Editing a Minibinder Against a MarR Family Regulator

The target was a MarR family transcriptional regulator from the Terrabacteria group.

Target sequence: MSRGERNRAEVVAALMDGLRQSSTASVMLSQAVASRLGINPADLEALELLHRTGPVTAGTLAEATGLTTGAITGMVDRLERAGFARRERDPVDRRRVYIRADGQAGEQAIAPLFASMARAMVALCAEYRDEELALLADFITRANALTIDETTKLRQEPRPPGDGDLPTPG

Starting binder sequence: DSSSLLSFFKFLNDIFIRVLDEELDKEERRSGEEGDDSSSRRRIIIEVIMKFIMNQDLFFALFDSLFS

Folding the sequences together gives this model.
């Protein structure tokens, strides 16, 4: 293998490794934000339910999730503390308390966490010329499109038939 | 759960784009740049940053095979 072929192979490998590391970093970022907010996957599922159904009681959440009353109380406390849910007293029956989704405070809490990273990434991009940034954007866009297309093919392809199998109608 | 992670990524993307827009507005106001070149550079910067930091589509394609 010539020196030029080894150099090209090394550059391509570095690009592929960088793409893999970027995806890993995205997962780590999301998990770090979730950890900072003190929320977990079950909390996110409950939040999604609240968005879909509108306000409900803790009893309704317990029935829908299969969780105990104590677990629901802890979940609602976490969501309220993080700024994604709010307890509200029923104006007609003041003994009844509803839980509703309300994400404005949560978004305000997350935005400062992102501001430092956004500034750092903007500063990094300022180190590159317009044509260099355009090349990076073109490559990333095309690589992502290829990855998505190939993933779609894998998900849509049936298991290959074995020798002697007959295709099923349908 | 990959469904919950994807929903969280989408939520974070919406917030980060807004924050990024604000930081770029500050940079443009300070530099005084205007016009099509400034708009084109802004779009490219947003695309590059989002592809490296919050690329939900690439993340799902790469990590789905690792977790299945």
């Amino acid at each position: 293998m010539s020196r030029g072929e080894r150099n090209r192979a090394e550059v391509v490998a570095a690009l592929m490794d960088g793409l893999r590391q970027s995806s890993t970093a995205s997962v780590m970022l999301s998990q770090a934000v979730a950890s900072r907010l003190g929320i977990n996957p079950a909390d996110l599922e409950a939040l999604e339910l609240l968005h879909r159904t509108g306000p409900v009681t803790a009893g309704t959440l317990a029935e829908a999730t299969g969780l105990t009353t104590g677990a629901i109380t802890g979940m609602v406390d976490r969501l309220e503390r993080a700024g994604f849910a709010r307890r509200e007293r029923d104006p007609v029956d003041r003994r009844r308390v509803y839980i509703r989704a309300d994400g404005q405070a949560g978004e305000q809490a997350i935005a400062p966490l992102f501001a430092s990273m956004a500034r750092a990434m903007v500063a990094l991009c300022a180190e590159y010329r317009d044509e260099e940034l355009a090349l990076l954007a073109d490559f990333i866009t095309r690589a992502n499109a290829l990855t998505i297309d190939e993933t779609t093919k894998l998900r849509q392809e049936p298991r290959p038939p074995g020798d002697g199998d007959l295709p099923t109608p349908g | 759960d990959s469904s919950s992670l994807l929903s969280f990524f989408k939520f974070l993307n919406d917030i980060f784009i807004r924050v990024l827009d604000e930081e770029l507005d500050k940079e443009e106001r300070r530099s005084g740049e205007e016009g099509d070149d400034s708009s084109s550079r802004r779009r490219i910067i947003i695309e590059v940053i989002m592809k490296f930091i919050m690329n939900q589509d690439l993340f799902f394609a790469l990590f789905d095979s690792l977790f299945s």

None of these binders was made or assayed; all structures and binding effects are predictions.

The first variant, Phe16Tyr, Glu23Lys and Leu58Ser, was predicted to destabilize binding severely. No reliable complex emerged, so the starting design remained the parent sequence, the best so far. Glu23 had formed a salt bridge with target Arg119, which lysine would probably repel, but the other edits also added polarity at packing sites.

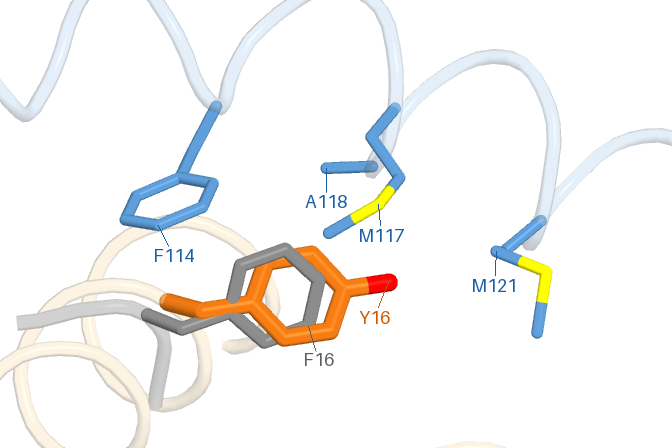
Phe16Tyr is shown near Phe114, Met117, Ala118 and Met121, with the old side chain gray, the new one orange and target residues blue. Throughout, dashed lines are the polar contacts of just the one model drawn; the text follows the consensus of the predictions, so the two can differ.

Introduced into the parent sequence, Val48Thr and Lys51Leu produced a predicted loss in binding. Leu51 reached target Ala137 as well as Ile140, while Thr48 exchanged packing on Ala137 for a hydrogen bond to the Leu133 backbone. That bond may have repaid too little of the cost of burying a hydroxyl.

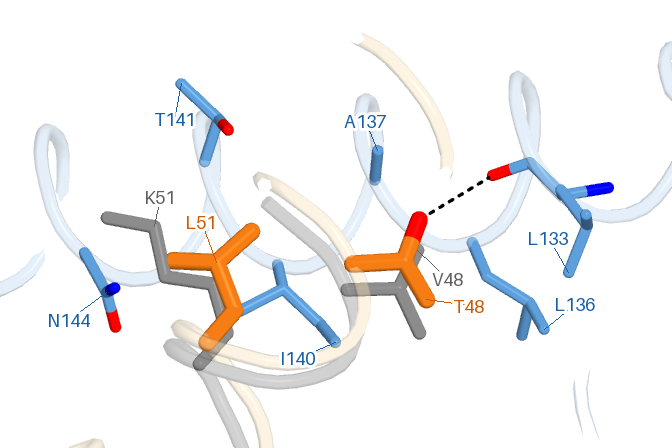
Val48Thr and Lys51Leu are shown with target Leu133, Ala137 and Ile140.

Ile15Asp with Ile45Leu fell far below the parent in predicted binding and yielded no dependable pose. Ile15 had rested against target Glu107, Ile110 and Phe114. A carboxylate beside an acid and hydrophobic side chains seems a likelier cause than the conservative edit near target Cys125.

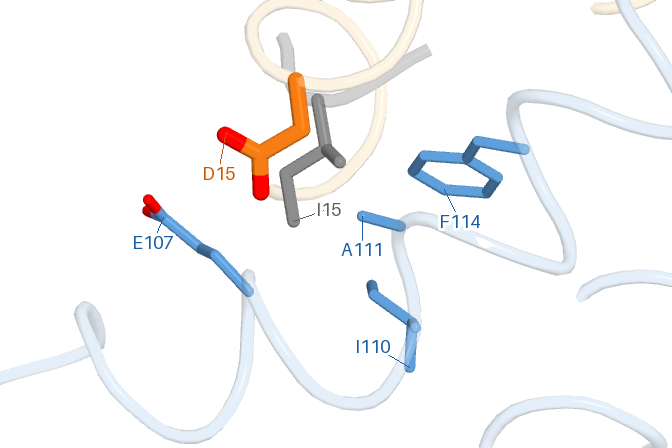
Ile15Asp is shown with target Glu107, Ile110 and Phe114.

Phe9Ile with Leu12Ala was computed to be destabilizing for binding. Position 9 lost its contact with target Ser30, and Ala12 kept Phe114 but no longer reached Ser30 or Ile110. The smaller side chains probably left this surface underfilled.

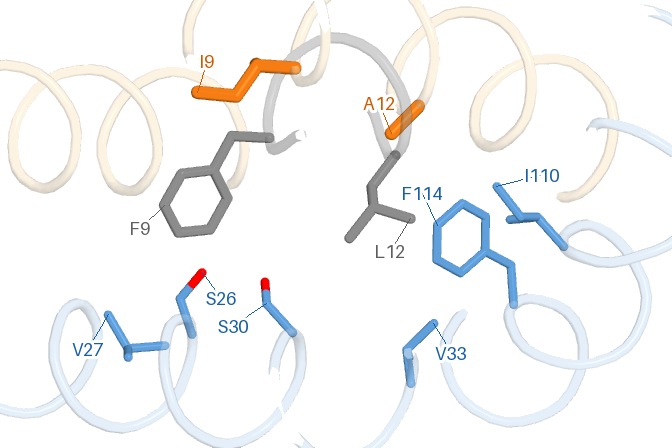
Phe9Ile and Leu12Ala are shown with target Ser30, Ile110 and Phe114.

Phe11Lys, Glu23Asp and Phe59Tyr caused a large predicted loss in binding, leaving the pose uncertain. Lys11 replaced a ring that had lain against target Phe84, Glu107 and Ile110. Asp23 shortened the reach toward target Arg119, and Tyr59 added a hydroxyl near target Val27. Any of these could have contributed.

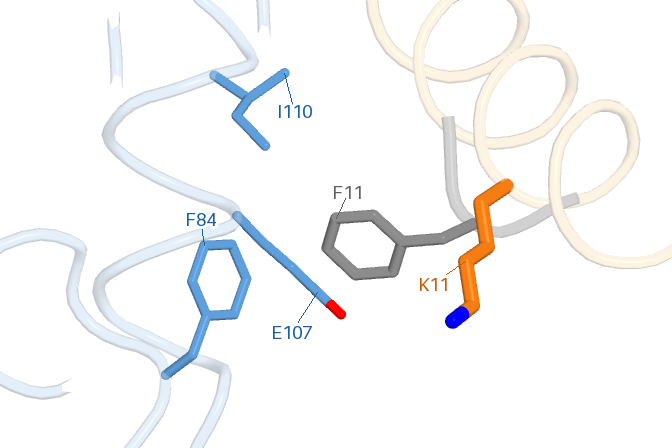
Phe11Lys, overlaid on the parent's pose, is shown with target Phe84, Glu107 and Ile110.

Leu20Phe, Met54Glu and Ser65Ala outperformed the parent in predicted binding and were carried forward. Leu20 had only grazed target Ala118 and Val122, whereas Phe20 packed against both and Met121, plausibly filling a hydrophobic gap. Glu54 also gained contact with target Asn144, so the credit could not be assigned. Ala65 made no lasting contact.

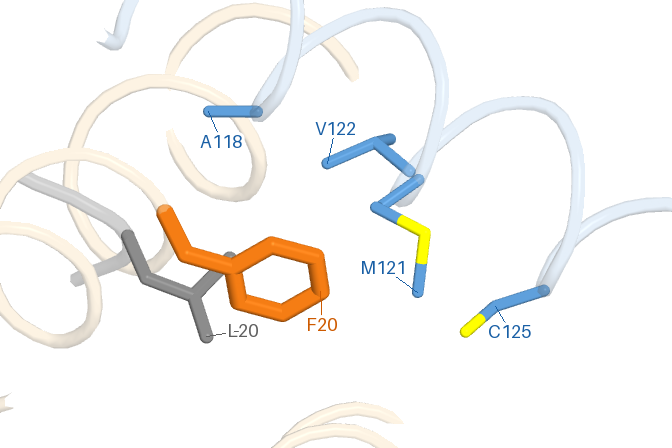
Leu20Phe is shown with target Ala118, Met121 and Val122.

Phe11Leu with Phe20Gln was predicted to be strongly destabilizing, and no convincing complex formed. The edits removed the rings facing target Phe84 and Met121. Glutamine probably suited the latter, nonpolar patch poorly, since its amide needs hydrogen-bonding partners.

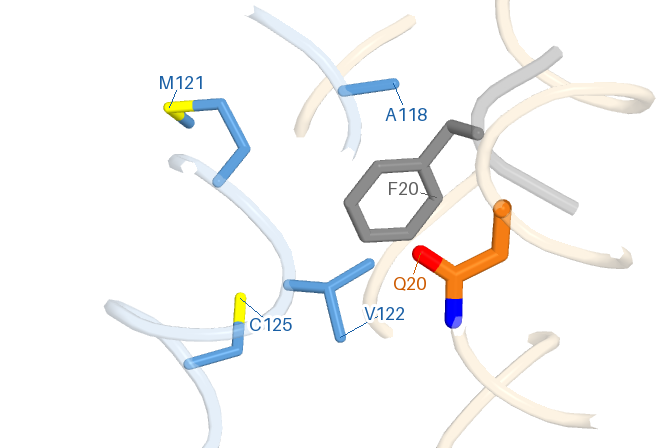
Phe20Gln, overlaid on the parent's pose, is shown with target Ala118, Met121 and Val122.

Ser7Tyr and Glu23Phe produced a steep loss in predicted binding, again without a trustworthy pose. Ser7 had hydrogen-bonded to target Glu48, where a bulky tyrosine might not fit, and Phe23 could not replace the salt bridge to target Arg119.

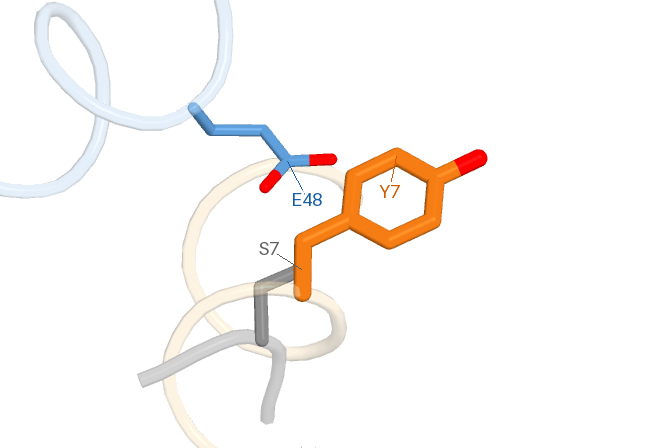
Ser7Tyr, overlaid on the parent's pose, is shown with target Glu48.

Glu23Phe paired with Glu47Lys underperformed the parent in predicted binding. Phe23 packed against target Ala115, Ala118 and Arg119 but gave up the salt bridge, while position 47 still touched target Ala137. This milder loss suggested that Ser7Tyr had added to the preceding one.

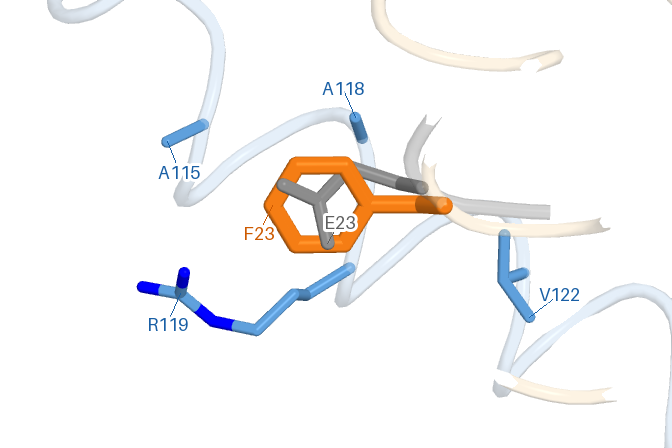
Glu23Phe is shown with target Ala115, Ala118 and Arg119.

Ile44Leu, Asn55Leu and Leu58Asn were computed to stabilize binding and entered the parent sequence. Leu44 added target Ala134 to its contacts. Asn55 had hydrogen-bonded to target Asn144; Leu55 instead packed against Ile140, Ala143 and Asn144 and bonded through its backbone, while Asn58 supplied a new hydrogen bond to Asn144. The exchange apparently extended hydrophobic packing while keeping that amide satisfied.

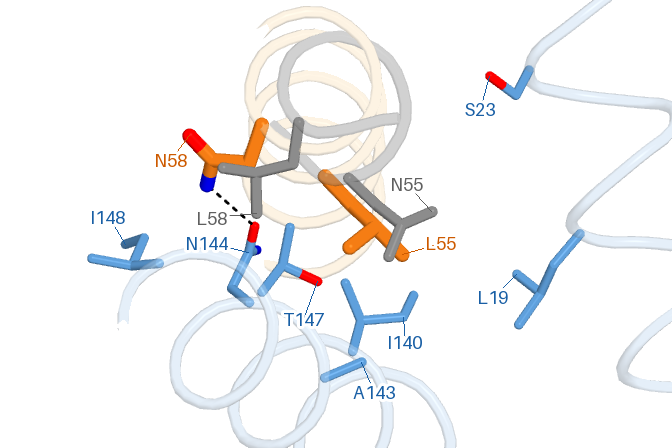
Asn55Leu and Leu58Asn are shown with target Ile140, Ala143, Asn144 and Thr147.

In the new parent, Leu12His, Arg41Lys and Leu55His brought a large predicted loss in binding and shifted the pose. His12 lost leucine's packing around target Ile110 and Phe114, and His55 lost target Ile140, consistent with both sites preferring nonpolar groups. Lys41 kept the salt bridge to target Asp130 but not the hydrogen bond to the Ala126 backbone.

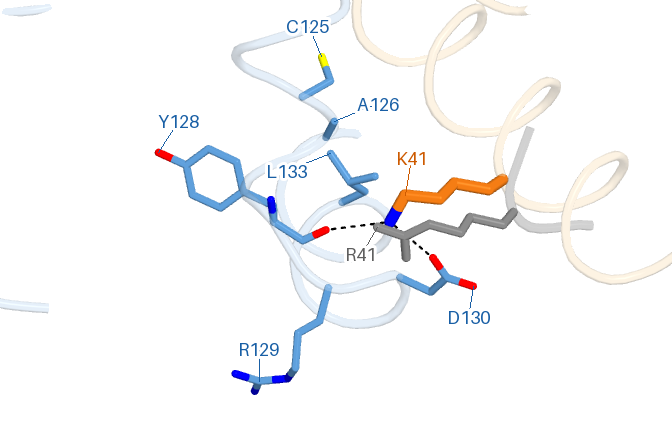
Arg41Lys is shown with target Ala126, Tyr128 and Asp130.

Asp1Glu, Phe20Asn and Arg41Tyr fell well short of the parent in predicted binding. Glu1 lost contact with target Glu45, and Asn20 no longer reached target Met121. Tyr41 forfeited the salt bridge to target Asp130 and the hydrogen bonds to the Ala126 and Tyr128 backbone, a network well suited to arginine's charged, branched tip.

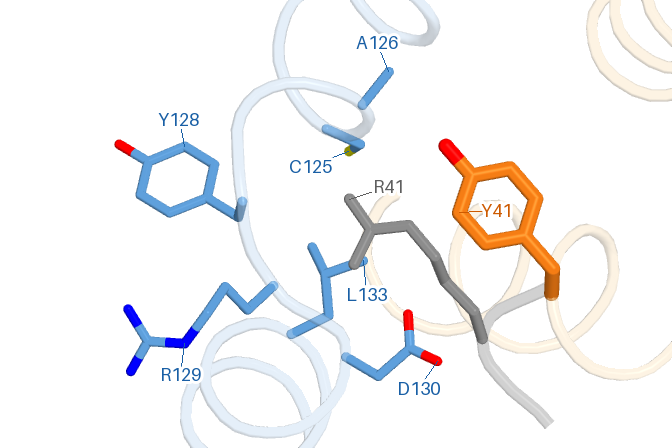
Arg41Tyr is shown with target Ala126, Tyr128 and Asp130.

Asp1Ser, Phe20Leu and Phe67Asn were predicted to be about neutral for binding and were not retained. Ser1 kept a backbone hydrogen bond to target Glu45 without the like charge, whereas Leu20 kept only target Ala118. These effects may have cancelled. Position 67 stayed clear of the target.

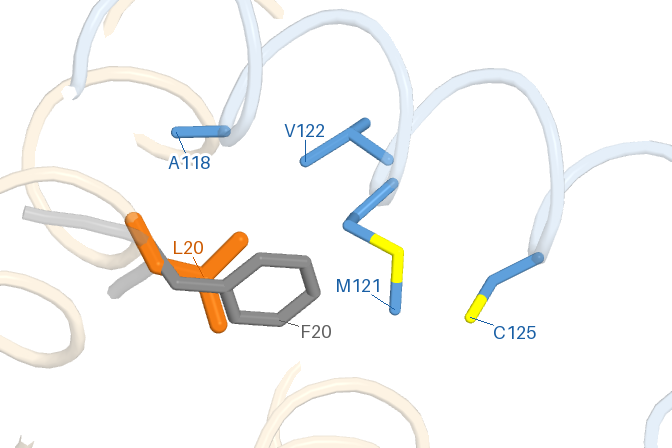
Phe20Leu is shown with target Ala118, Met121 and Val122.

Phe16Tyr, Glu47Phe and Lys51Phe produced little net change in predicted binding, and the parent stood. Tyr16 retained target Phe114, Met117 and Ala118 but lost Met121. Phe47 still met target Ala137, and Phe51 lost packing on target Ile140 and Thr141. Tolerance of Tyr16 here hinted that the other edits had driven the first variant's loss.

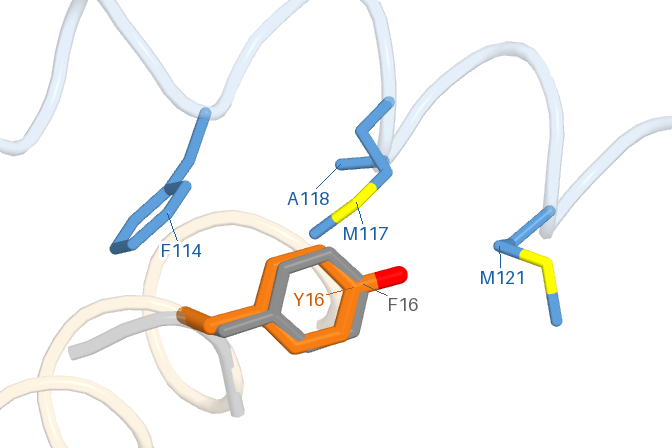
Phe16Tyr is shown with target Phe114, Met117, Ala118 and Met121.

Glu23Leu with Leu24Phe trailed the parent in predicted binding. Leu23 touched target Ala115 but abandoned Ala118 and the Arg119 salt bridge, while Phe24 merely preserved contact with target Val122. Once more, a hydrophobic residue seemed a poor substitute for Glu23.

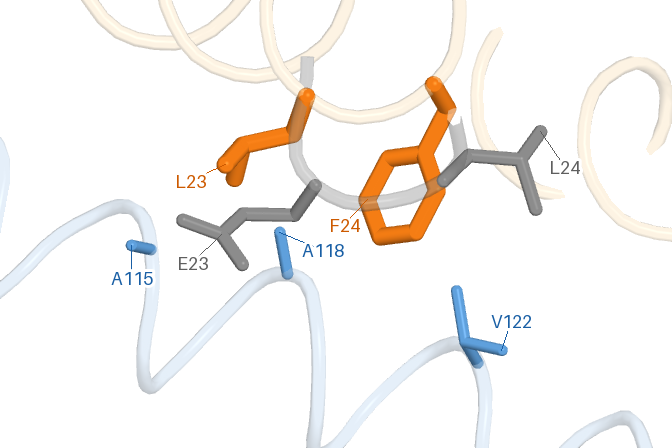
Glu23Leu and Leu24Phe are shown with target Ala115, Ala118 and Val122, with the parent overlaid on the new pose.

Asp1Ser with Phe9Met was predicted to stabilize binding, and this variant became the parent. Ser1 kept its contacts with target Glu45 while shedding the negative charge. Position 9 moved from target Ser26 and Ser30 to Val27, a nonpolar partner for flexible methionine. Either edit could have helped.

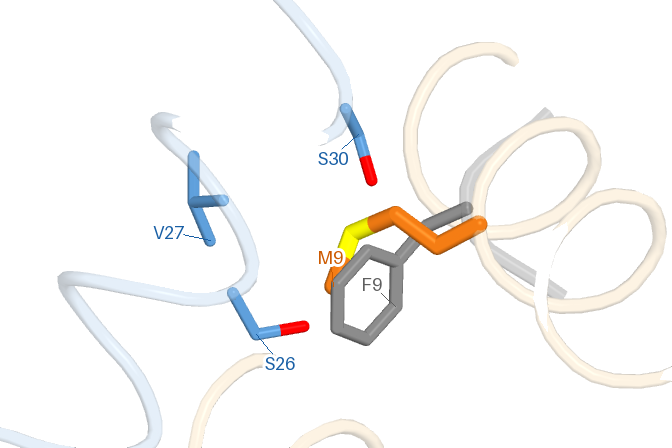
Phe9Met is shown with target Ser26, Val27 and Ser30.

Leu12Phe, Phe20Tyr and Leu44Phe produced a loss in computed binding. Phe12 traded target Ser30 and Val33 for Phe84 and Glu107, Tyr20 lost target Met121 and Val122, and Phe44 traded target Asp130 and Leu133 for Ala137. Contacts at the binder's N-terminus also disappeared, suggesting that the added bulk disturbed the fit.

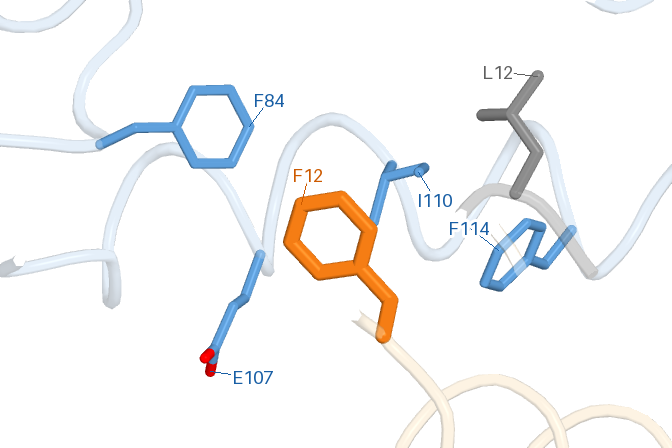
Leu12Phe is shown with target Phe84, Glu107, Ile110 and Phe114, with the parent overlaid on the new pose.

Phe20Tyr with Ser68Ala underperformed the parent in predicted binding. Tyr20 kept target Ala118, Met121 and Val122, and Ala68 lost only a glancing contact with target Arg159, so these contacts explained little. Placing a hydroxyl in a hydrophobic patch may have been costly.

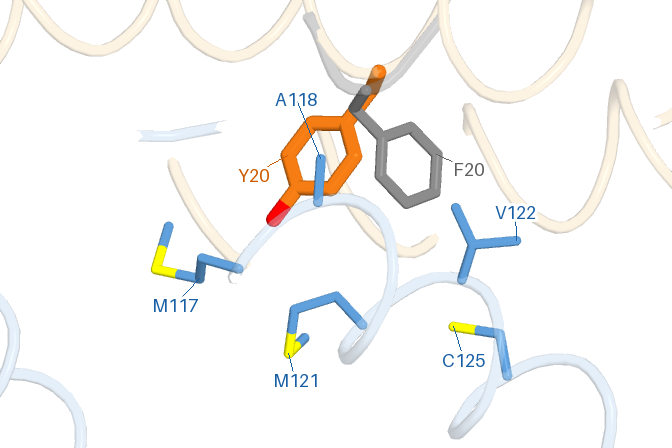
Phe20Tyr is shown with target Ala118, Met121 and Val122.

The best design combined Asp1Ser, Phe9Met, Leu20Phe, Ile44Leu, Met54Glu, Asn55Leu, Leu58Asn and Ser65Ala. It far surpassed the start in predicted binding and had a confidently modelled interface.

Final binder sequence: SSSSLLSFMKFLNDIFIRVFDEELDKEERRSGEEGDDSSSRRRLIIEVIMKFIELQDNFFALFDALFS

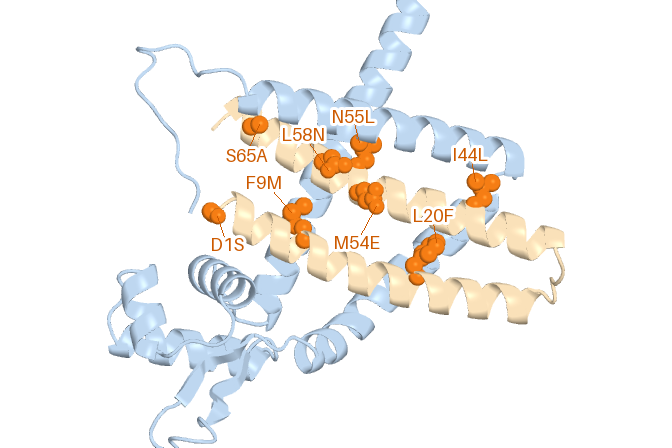
The final complex is shown with the target pale blue, the binder pale orange and the changed side chains as orange spheres.

For this target, the predictions favor two hydrophobic helical faces bordered by polar partners. On the binder's first helix, Phe8, Phe11, Leu12, Ile15 and Phe16 covered the surface around target Val33, Phe84, Ile110 and Phe114, while Phe20 met Ala118, Met121 and Val122. On the second, Leu44, Val48 and Leu55 followed target Leu133, Ala137 and Ile140. The favored polar residues were Arg41 beside target Asp130, Asn58 beside Asn144, Glu23 near Arg119, and small, neutral serines at positions 1 and 7 near Glu45 and Glu48.

Because the edits came in groups, these preferences remain inferences. The predictions argue against polar or charged groups at binder positions 12, 15 and 20, shrinking Leu12, adding rings at 7, 12 or 44, and replacing Phe11, Glu23 or Arg41.